The starting design is a 64-residue minibinder that lays two helices against a bacterial toxin of the RelE/ParE family, from a type II toxin-antitoxin system.

Target sequence: MKIFKNKWFAKFAREKGILDTDLCETVKDAESGLIDADYGGGVIKQRIARPNEGKSGGFRSIVLYRAKEKAFFVYGFPKKDKDNIKTDEIRWFKKMAKSTFALSEEQLEQLITTGNFIPVEPNEND

Starting design: RSAAEEKEIERKRIQPDVAELRGLIAEFKVAVKKATSGFTREIRKGILEQFKVLLKLYLEALKQ

The predicted pose of the binder on its target:
């Protein structure tokens, strides 16, 4: 399983204190069948797995997801905004997933080289 | 099987995707302007920028 975040999500994660290990756990949950919402077309919404997160806090992510292959974190938001993502945005994320999974390995490497996708690497918690 | 044949197959594969991406980008620009909240505007801007990245990559592939 290869995990990436786009430039926007990397900034979001940095600002919110979301670690790469949190993202790895989020994908591990999806691989085990624990998916918060499956919109189809390779687009899922996942709770970001964080130890010690309070009940009222927390963040969600939009992940372009293909099981046992690749996951791309492309957007994130606080729980309070979950109802602000509408059918139009979901449709647009589905088209993004189609285009992203169509990338060749060479094309993906170009996006990594330019910083448009950033590999998510497992690190120990704490 | 030749390199030229593979390039032509790839060109035929991505030409409809380029047309779709151009249409989506035009749609997204309008949607960003119509956003009534900061949250909606920022999500739509993020989607727009990612599609611009993908379009640029596909256009470079067509130049081969």
């Amino acid at each position: 399983m290869k995990i990436f975040k786009n430039k926007w999500f990397a900034k979001f994660a940095r600002e919110k204190g979301i670690l790469d290990t949190d993202l790895c756990e989020t994908v591990k949950d999806a691989e085990s069948g624990l998916i918060d919402a499956d919109y189809g077309g390779g687009v899922i919404k996942q709770r970001i797995a964080r130890p010690n997160e309070g009940k009222s806090g927390g963040f969600r992510s939009i992940v372009l997801y293909r099981a046992k292959e690749k996951a791309f974190f492309v957007y994130g938001f606080p729980k309070k905004d979950k109802d602000n993502i509408k059918t139009d945005e979901i449709r647009w994320f589905k088209k993004m997933a189609k285009s992203t999974f169509a990338l060749s390995e060479e094309q993906l490497e170009q996006l990594i080289t330019t910083g448009n996708f950033i590999p998510v690497e497992p690190n120990e918690n704490d | 099987r030749s390199a030229a044949e593979e390039k032509e197959i790839e060109r035929k594969r991505i030409q409809p995707d380029v047309a779709e991406l151009r249409g989506l980008i035009a749609e997204f620009k309008v949607a960003v302007k119509k956003a009534t909240s900061g949250f909606t505007r920022e999500i739509r801007k993020g989607i727009l920028e990612q599609f611009k990245v993908l379009l640029k990559l596909y256009l470079e592939a067509l130049k081969q």

All structures and binding outcomes here are computed predictions, not measurements.

On binder helix 1, Glu20 forms salt bridges with target Lys95 and Lys98, and Glu27 forms one with target Arg91. Helix 2 lines up Phe39, Ile43, Ile47, Phe51 and Leu54 along the toxin, and both helices press on target Trp92.

Each round mutates one binder residue in the current lead, initially the starting design. A mutation is carried forward only when its variant becomes the lead.

## Round 1: R44D

Problem: Binder Arg44, on helix 2, forms a salt bridge with target Glu89 and rests against Trp92. Is predicted binding lower or higher after R44D?

Solution: Lower. The variant cannot be placed on the target with confidence, so there are no new contacts to interpret. Aspartate may be too short to replace arginine's packing.

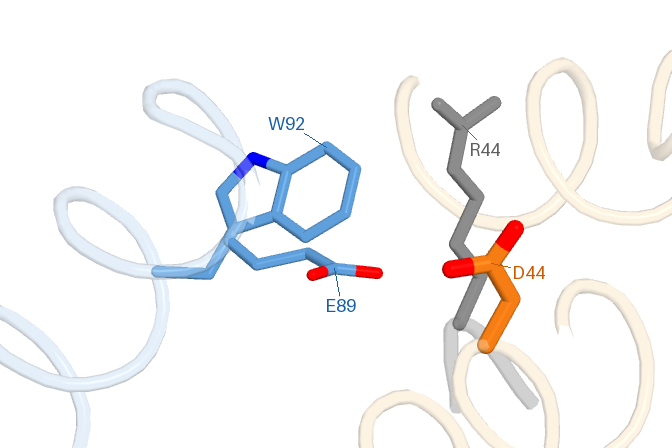
R44D beside target Glu89 and Trp92, with the old side chain gray, the new one orange and target residues blue. Each close-up shows one of several predicted models, with close polar atoms joined by dashes; the description keeps to bonds found in a majority of the models.

## Round 2: L57S

Problem: Binder Leu57, late in helix 2, touches target Gln107, Gln110 and Leu111. Tell me if L57S compromises predicted binding.

Solution: It doesn't; it strengthens it, and the variant becomes the current lead. Ser57 keeps the Leu111 contact and hydrogen-bonds to Gln107. Binder Tyr58 and Ala61 also settle against Gln107, and Tyr58 gains a hydrogen bond to the backbone of target Leu103. A small polar residue probably lets this end sit closer.

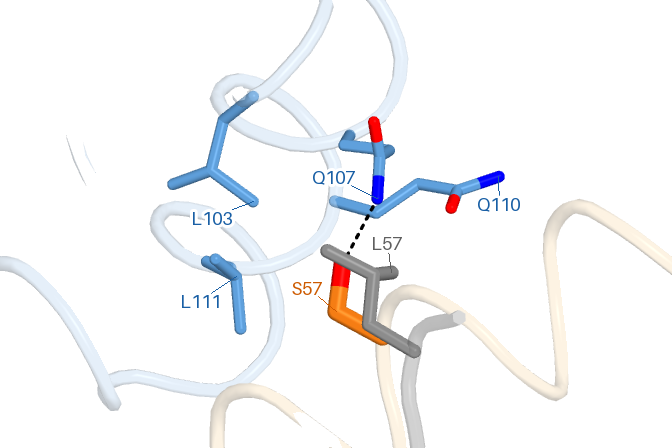
L57S with target Leu103, Gln107, Gln110 and Leu111.

## Round 3: L24M

Problem: Binder Leu24, on helix 1, leans on target Lys95. Could you check whether L24M gives the target a stronger predicted partner than the current lead?

Solution: No, an equivalent one. Met24 reaches Trp92 as well as Lys95, and the binder gains packing on target Ser99. Binder Ile43 and Ile47 lose contacts, however, which may cancel the benefit.

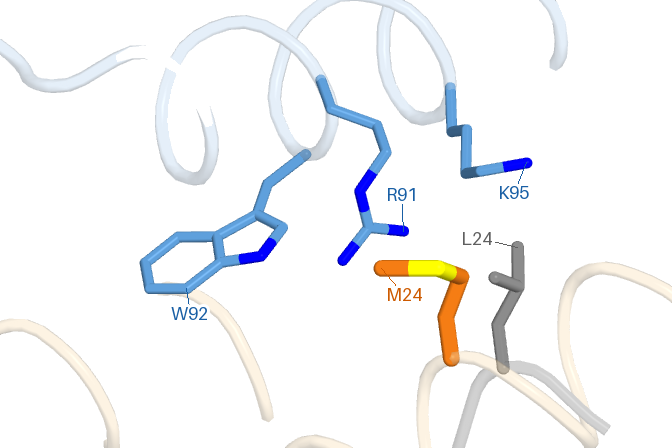
L24M with target Arg91, Trp92 and Lys95.

## Round 4: E49P

Problem: Binder Glu49, midway along helix 2, has no lasting contact with the target. Is the E49P variant predicted to bind better, worse or the same as the current lead?

Solution: The same. Pro49 also stays off the target. Proline usually strains a helix, and the small contact shifts elsewhere do not explain why it is tolerated.

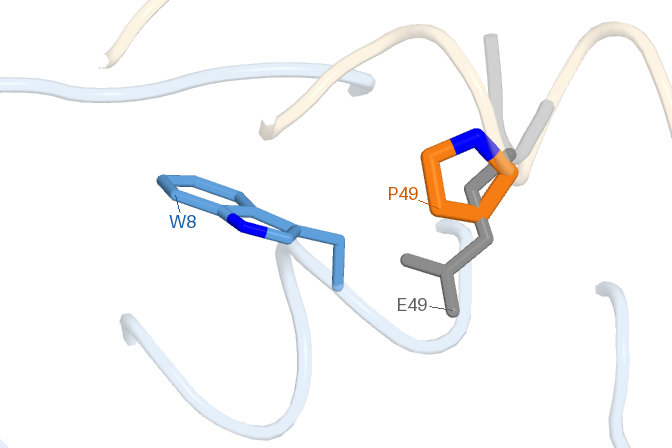
E49P with target Trp8.

## Round 5: I43Y

Problem: Binder Ile43, on helix 2, sits among target Tyr75, Ile85, Glu89 and Phe93. Pick the word for the I43Y variant's predicted binding: stronger or weaker?

Solution: Neither; about equal. Tyr43 hydrogen-bonds to Glu89 but leaves Ile85, while binder Arg44 loses its salt bridge and its packing on target Trp92. The new bond seems to be a trade.

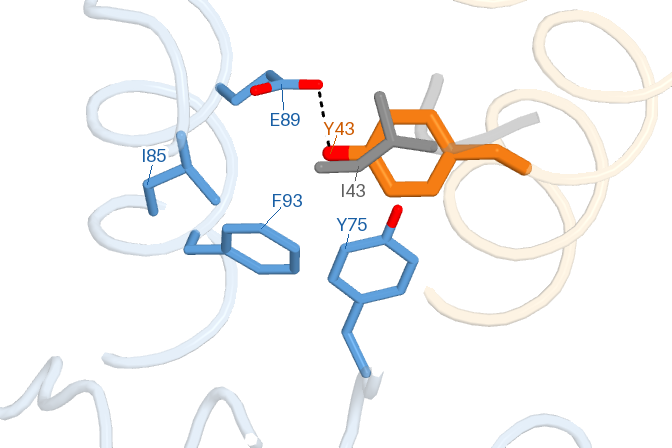
I43Y with target Tyr75, Ile85, Glu89 and Phe93.

## Round 6: Y58F

Problem: Binder Tyr58, on helix 2, hydrogen-bonds to the target backbone at Ser99 and Leu103 and lies against Leu103 and Gln107. Is modelled binding lower or higher after Y58F?

Solution: Neither; essentially the same. Phe58 lacks those hydrogen bonds but packs against target Ala102, Leu103 and Gln107, suggesting that the ring matters more than the hydroxyl.

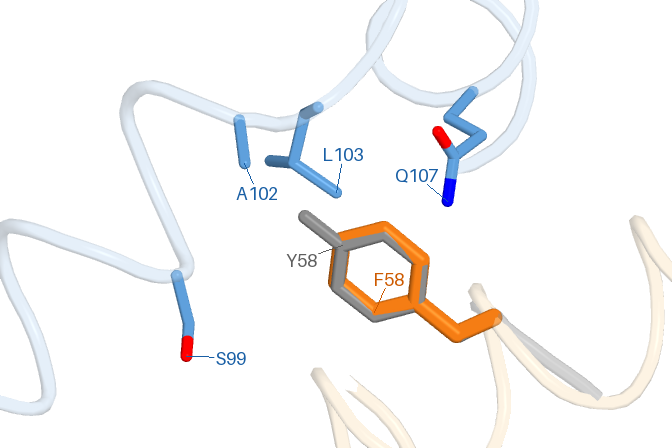
Y58F with target Ser99, Ala102, Leu103 and Gln107.

## Round 7: G46R

Problem: Binder Gly46, on helix 2, makes no consistent target contact. Does G46R compromise predicted binding?

Solution: No, it strengthens it, and G46R joins L57S in the current lead. Arg46 lies against target Trp8 and Tyr75, and binder Arg44 adds packing on target Glu89. A long, positively charged side chain plausibly suits these aromatic rings, and replacing glycine may also steady the helix.

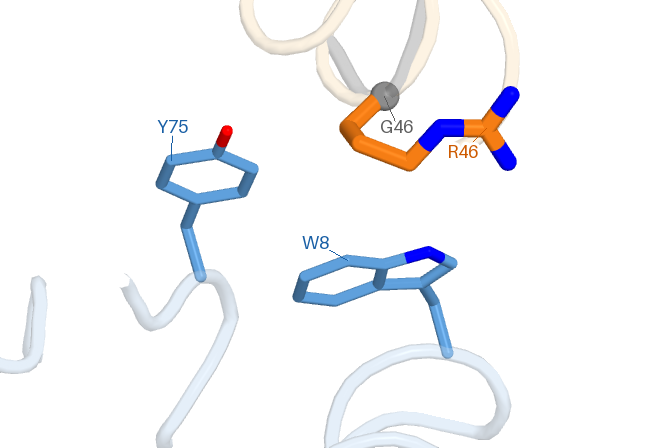
G46R with target Trp8 and Tyr75.

## Round 8: I43L

Problem: Binder Ile43 now touches target Tyr75, Ile85 and Phe93. Is I43L expected to give the target a stronger partner?

Solution: No, an equivalent one. Leu43 keeps all three neighbors and adds target Glu89, while binder Phe39 slips off target Phe77. The site appears to accept several hydrophobic shapes.

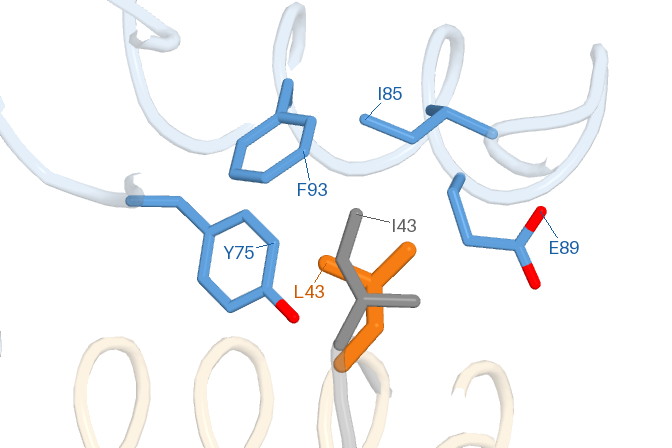
I43L with target Tyr75, Ile85, Glu89 and Phe93.

## Round 9: R46H

Problem: Binder Arg46 spans target Trp8 and Tyr75. Is the R46H variant's computed binding better, worse or the same as the current lead's?

Solution: Worse. His46 touches and hydrogen-bonds to Trp8 but misses Tyr75, and binder Phe39 loses target Phe77. Shorter and mostly uncharged, histidine probably cannot engage both rings as arginine does.

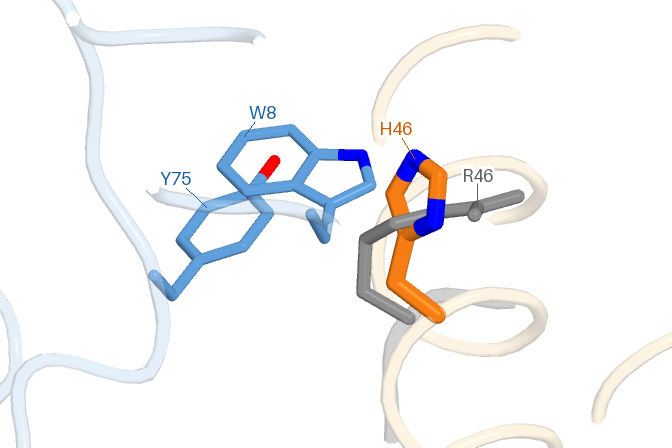
R46H with target Trp8 and Tyr75.

## Round 10: R46W

Problem: The current lead still has Arg46 against target Trp8 and Tyr75. Which word fits predicted binding after R46W: stronger or weaker?

Solution: Weaker. Trp46 reaches both rings, but binder Phe39 loses target Ile85. Touching the pair seems insufficient, and arginine's charge or flexibility may be what counts.

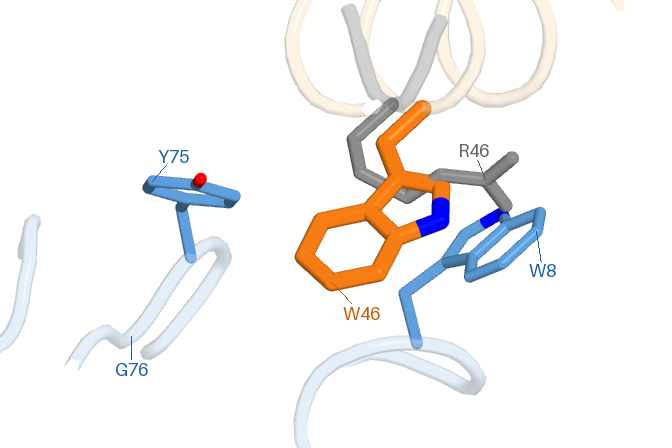
R46W with target Trp8, Tyr75 and Gly76.

## Round 11: E42M

Problem: Binder Glu42, on helix 2, only grazes target Trp8 and Tyr75. Is predicted binding lower or higher after E42M?

Solution: Neither; essentially the same. Met42 packs against Trp8, but binder Glu20 loses its salt bridge to target Lys95, perhaps offsetting the gain.

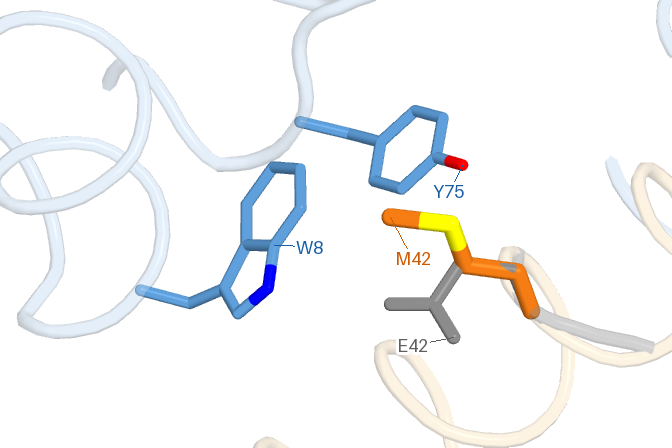
E42M with target Trp8 and Tyr75.

## Round 12: D17I

Problem: Binder Asp17, on helix 1, has no stable partner on the target. Tell me if D17I compromises modelled binding.

Solution: It doesn't; it improves it, and D17I enters the current lead. Ile17 merely brushes target Ser99 and Ala102, but binder Arg13 now hydrogen-bonds to the Ala102 backbone, while binder Leu21 and Tyr58 meet Ser99 and Ala102, respectively. Exchanging a charge for a nonpolar group may help these neighbors close in.

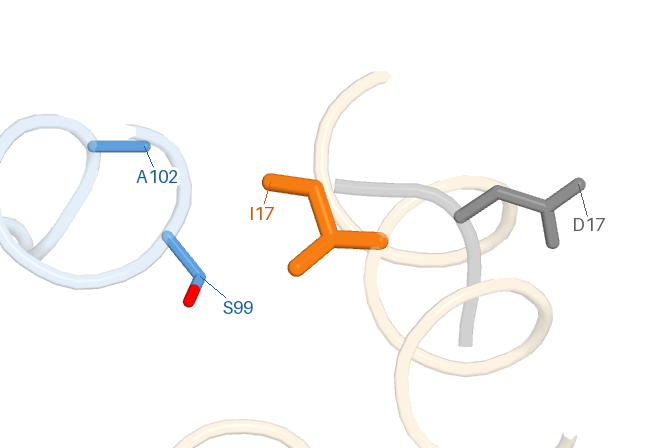
D17I with target Ser99 and Ala102.

## Round 13: S57N

Problem: Binder Ser57 hydrogen-bonds to target Gln107 and touches Leu111. Could you check whether S57N makes a stronger predicted partner?

Solution: No, an equivalent one. Asn57 keeps both interactions and adds a bond to the Gln107 backbone, but binder Leu21 and Tyr58 lose the packing they just gained. Either small polar residue seems to suit this site.

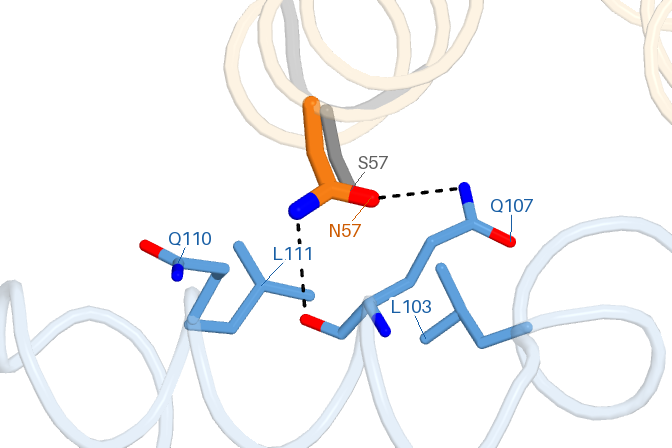
S57N with target Leu103, Gln107, Gln110 and Leu111.

## Round 14: E42K

Problem: Binder Glu42 skims target Trp8 and Tyr75. With its charge reversed by E42K, is predicted binding better, worse or the same?

Solution: The same. Lys42 makes only glancing contact with Tyr75, so the position is probably too peripheral for charge to matter much.

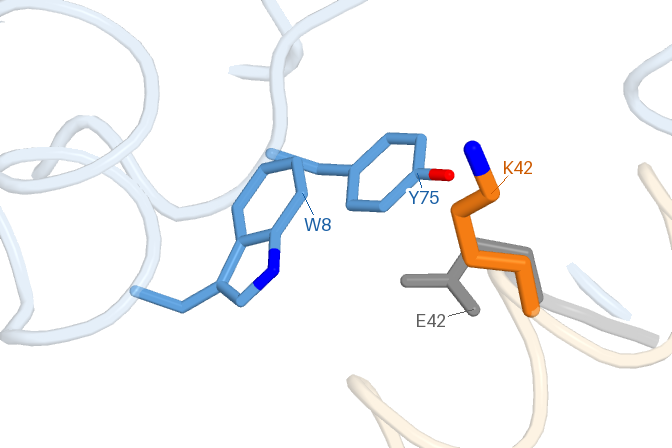
E42K with target Trp8 and Tyr75.

## Round 15: L54K

Problem: Binder Leu54, on helix 2, rests on target Leu103. Pick the word for the L54K variant's modelled binding: stronger or weaker?

Solution: Weaker. Lys54 touches target Ser99, Thr100, Leu103 and Phe117 and hydrogen-bonds to Thr100, but one bond probably cannot repay the cost of burying a charge. Farther away, binder Ala31 loses target Trp92, and binder Phe39 loses target Asp81 and Ile85.

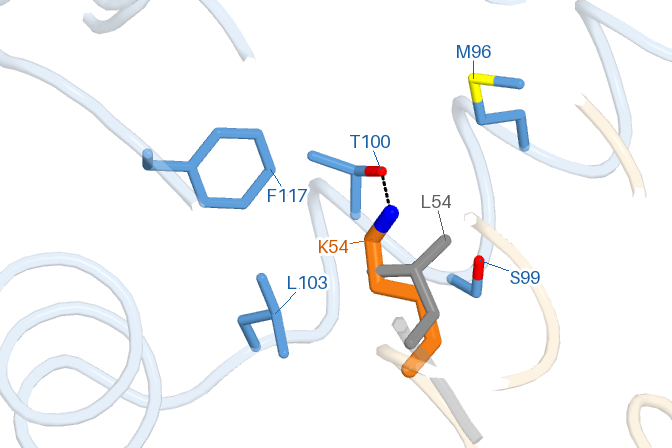
L54K with target Met96, Ser99, Thr100, Leu103 and Phe117.

## Round 16: F28V

Problem: Binder Phe28, on helix 1, presses against target Trp92. Is predicted binding lower or higher after F28V?

Solution: Much higher, and the variant becomes the current lead. Val28 still touches Trp92, and binder Leu21 loses target Ser99, so the contacts do not explain the large gain. Possibly the smaller side chain relieves crowding around Trp92.

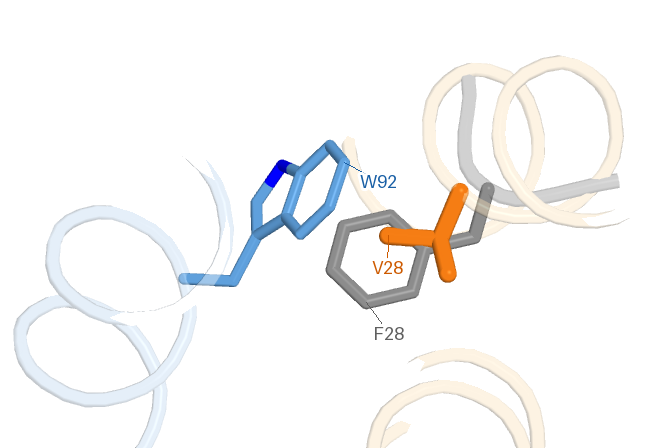
F28V with target Trp92.

## Round 17: I47M

Problem: Binder Ile47, central to helix 2, nestles among target Glu89, Trp92, Phe93 and Met96. Does I47M compromise predicted binding?

Solution: No, it is intact and about level with the current lead's. Met47 meets the same residues, apparently filling the hydrophobic space equally well.

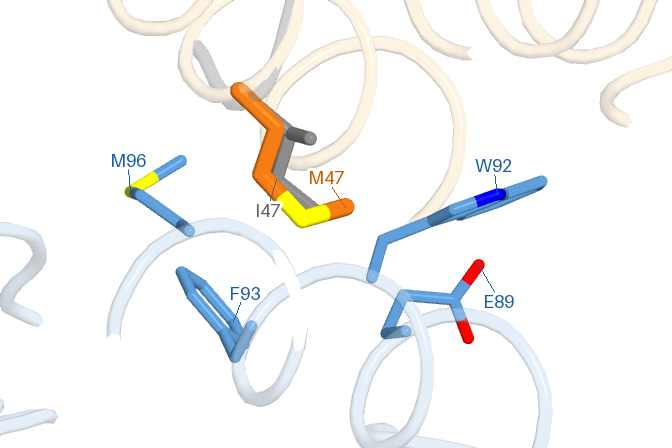
I47M with target Glu89, Trp92, Phe93 and Met96.

## Round 18: R44E

Problem: Binder Arg44 lies against target Glu89 and Trp92, forming a salt bridge with the former. Does R44E give the target a stronger predicted partner?

Solution: No, an equivalent one. Glu44 packs against both, despite bringing a like charge near Glu89. Since the shorter aspartate fares worse, length may matter more than charge here, although round 1 uses a different lead.

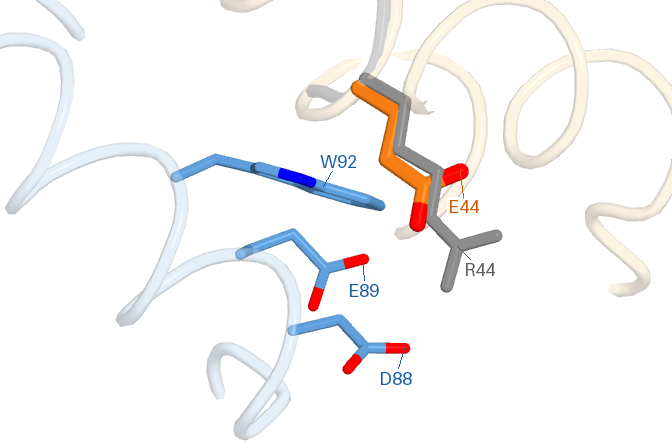
R44E with target Asp88, Glu89 and Trp92.

## Round 19: K52E

Problem: Binder Lys52, on helix 2, has no persistent target contact. Is the K52E variant predicted to bind better, worse or the same as the current lead?

Solution: The same. Glu52 also stays clear of the target, which likely explains why the reversal has little effect.

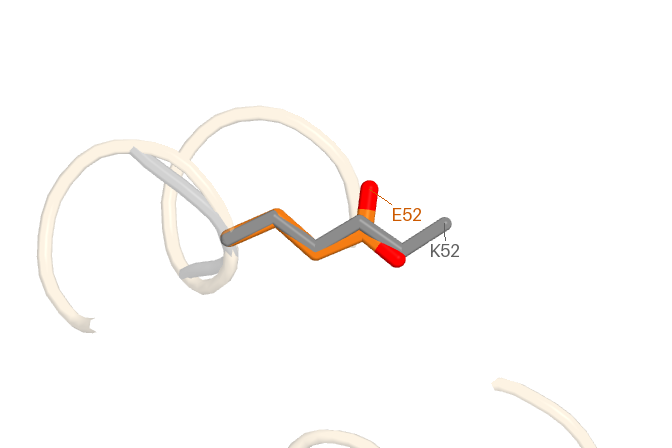
K52E, with no target residue near enough to draw.

## What the target wants

The best-ranked design is L57S+G46R+D17I+F28V, predicted to bind far better than the start, with a confidently modelled interface.

Final design: RSAAEEKEIERKRIQPIVAELRGLIAEVKVAVKKATSGFTREIRKRILEQFKVLLKSYLEALKQ

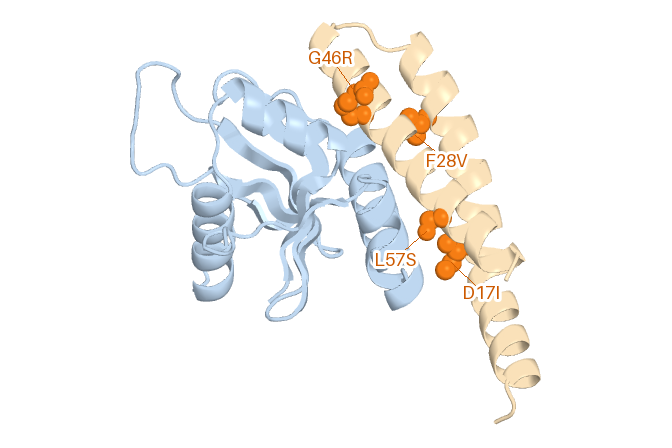
The final complex, with the target pale blue, the binder pale orange and side chains that differ from the start as orange spheres.

The predictions favor a hydrophobic stripe on binder helix 2, made of Phe39, Ile43, Ile47, Phe51 and Leu54, followed by an aromatic ring at 58. Position 43 also accepts leucine or tyrosine, and 47 accepts methionine. Beside the stripe, they favor arginine at 46 across target Trp8 and Tyr75, a small polar residue at 57 for target Gln107, and a side chain at 44 long enough to reach target Trp92.

On binder helix 1, they favor compact valine at 28 against target Trp92 and nonpolar isoleucine at 17 near target Ser99 and Ala102. Binder Glu20 and Glu27 pair with the target's Lys95, Lys98 and Arg91, though no round tests their importance. Binder positions 42, 49 and 52, on helix 2, are indifferent to the mutations tried.

In the binder, the predictions argue against phenylalanine at 28, leucine at 57, aspartate at 17 or 44, lysine at 54, and glycine, histidine or tryptophan in place of Arg46.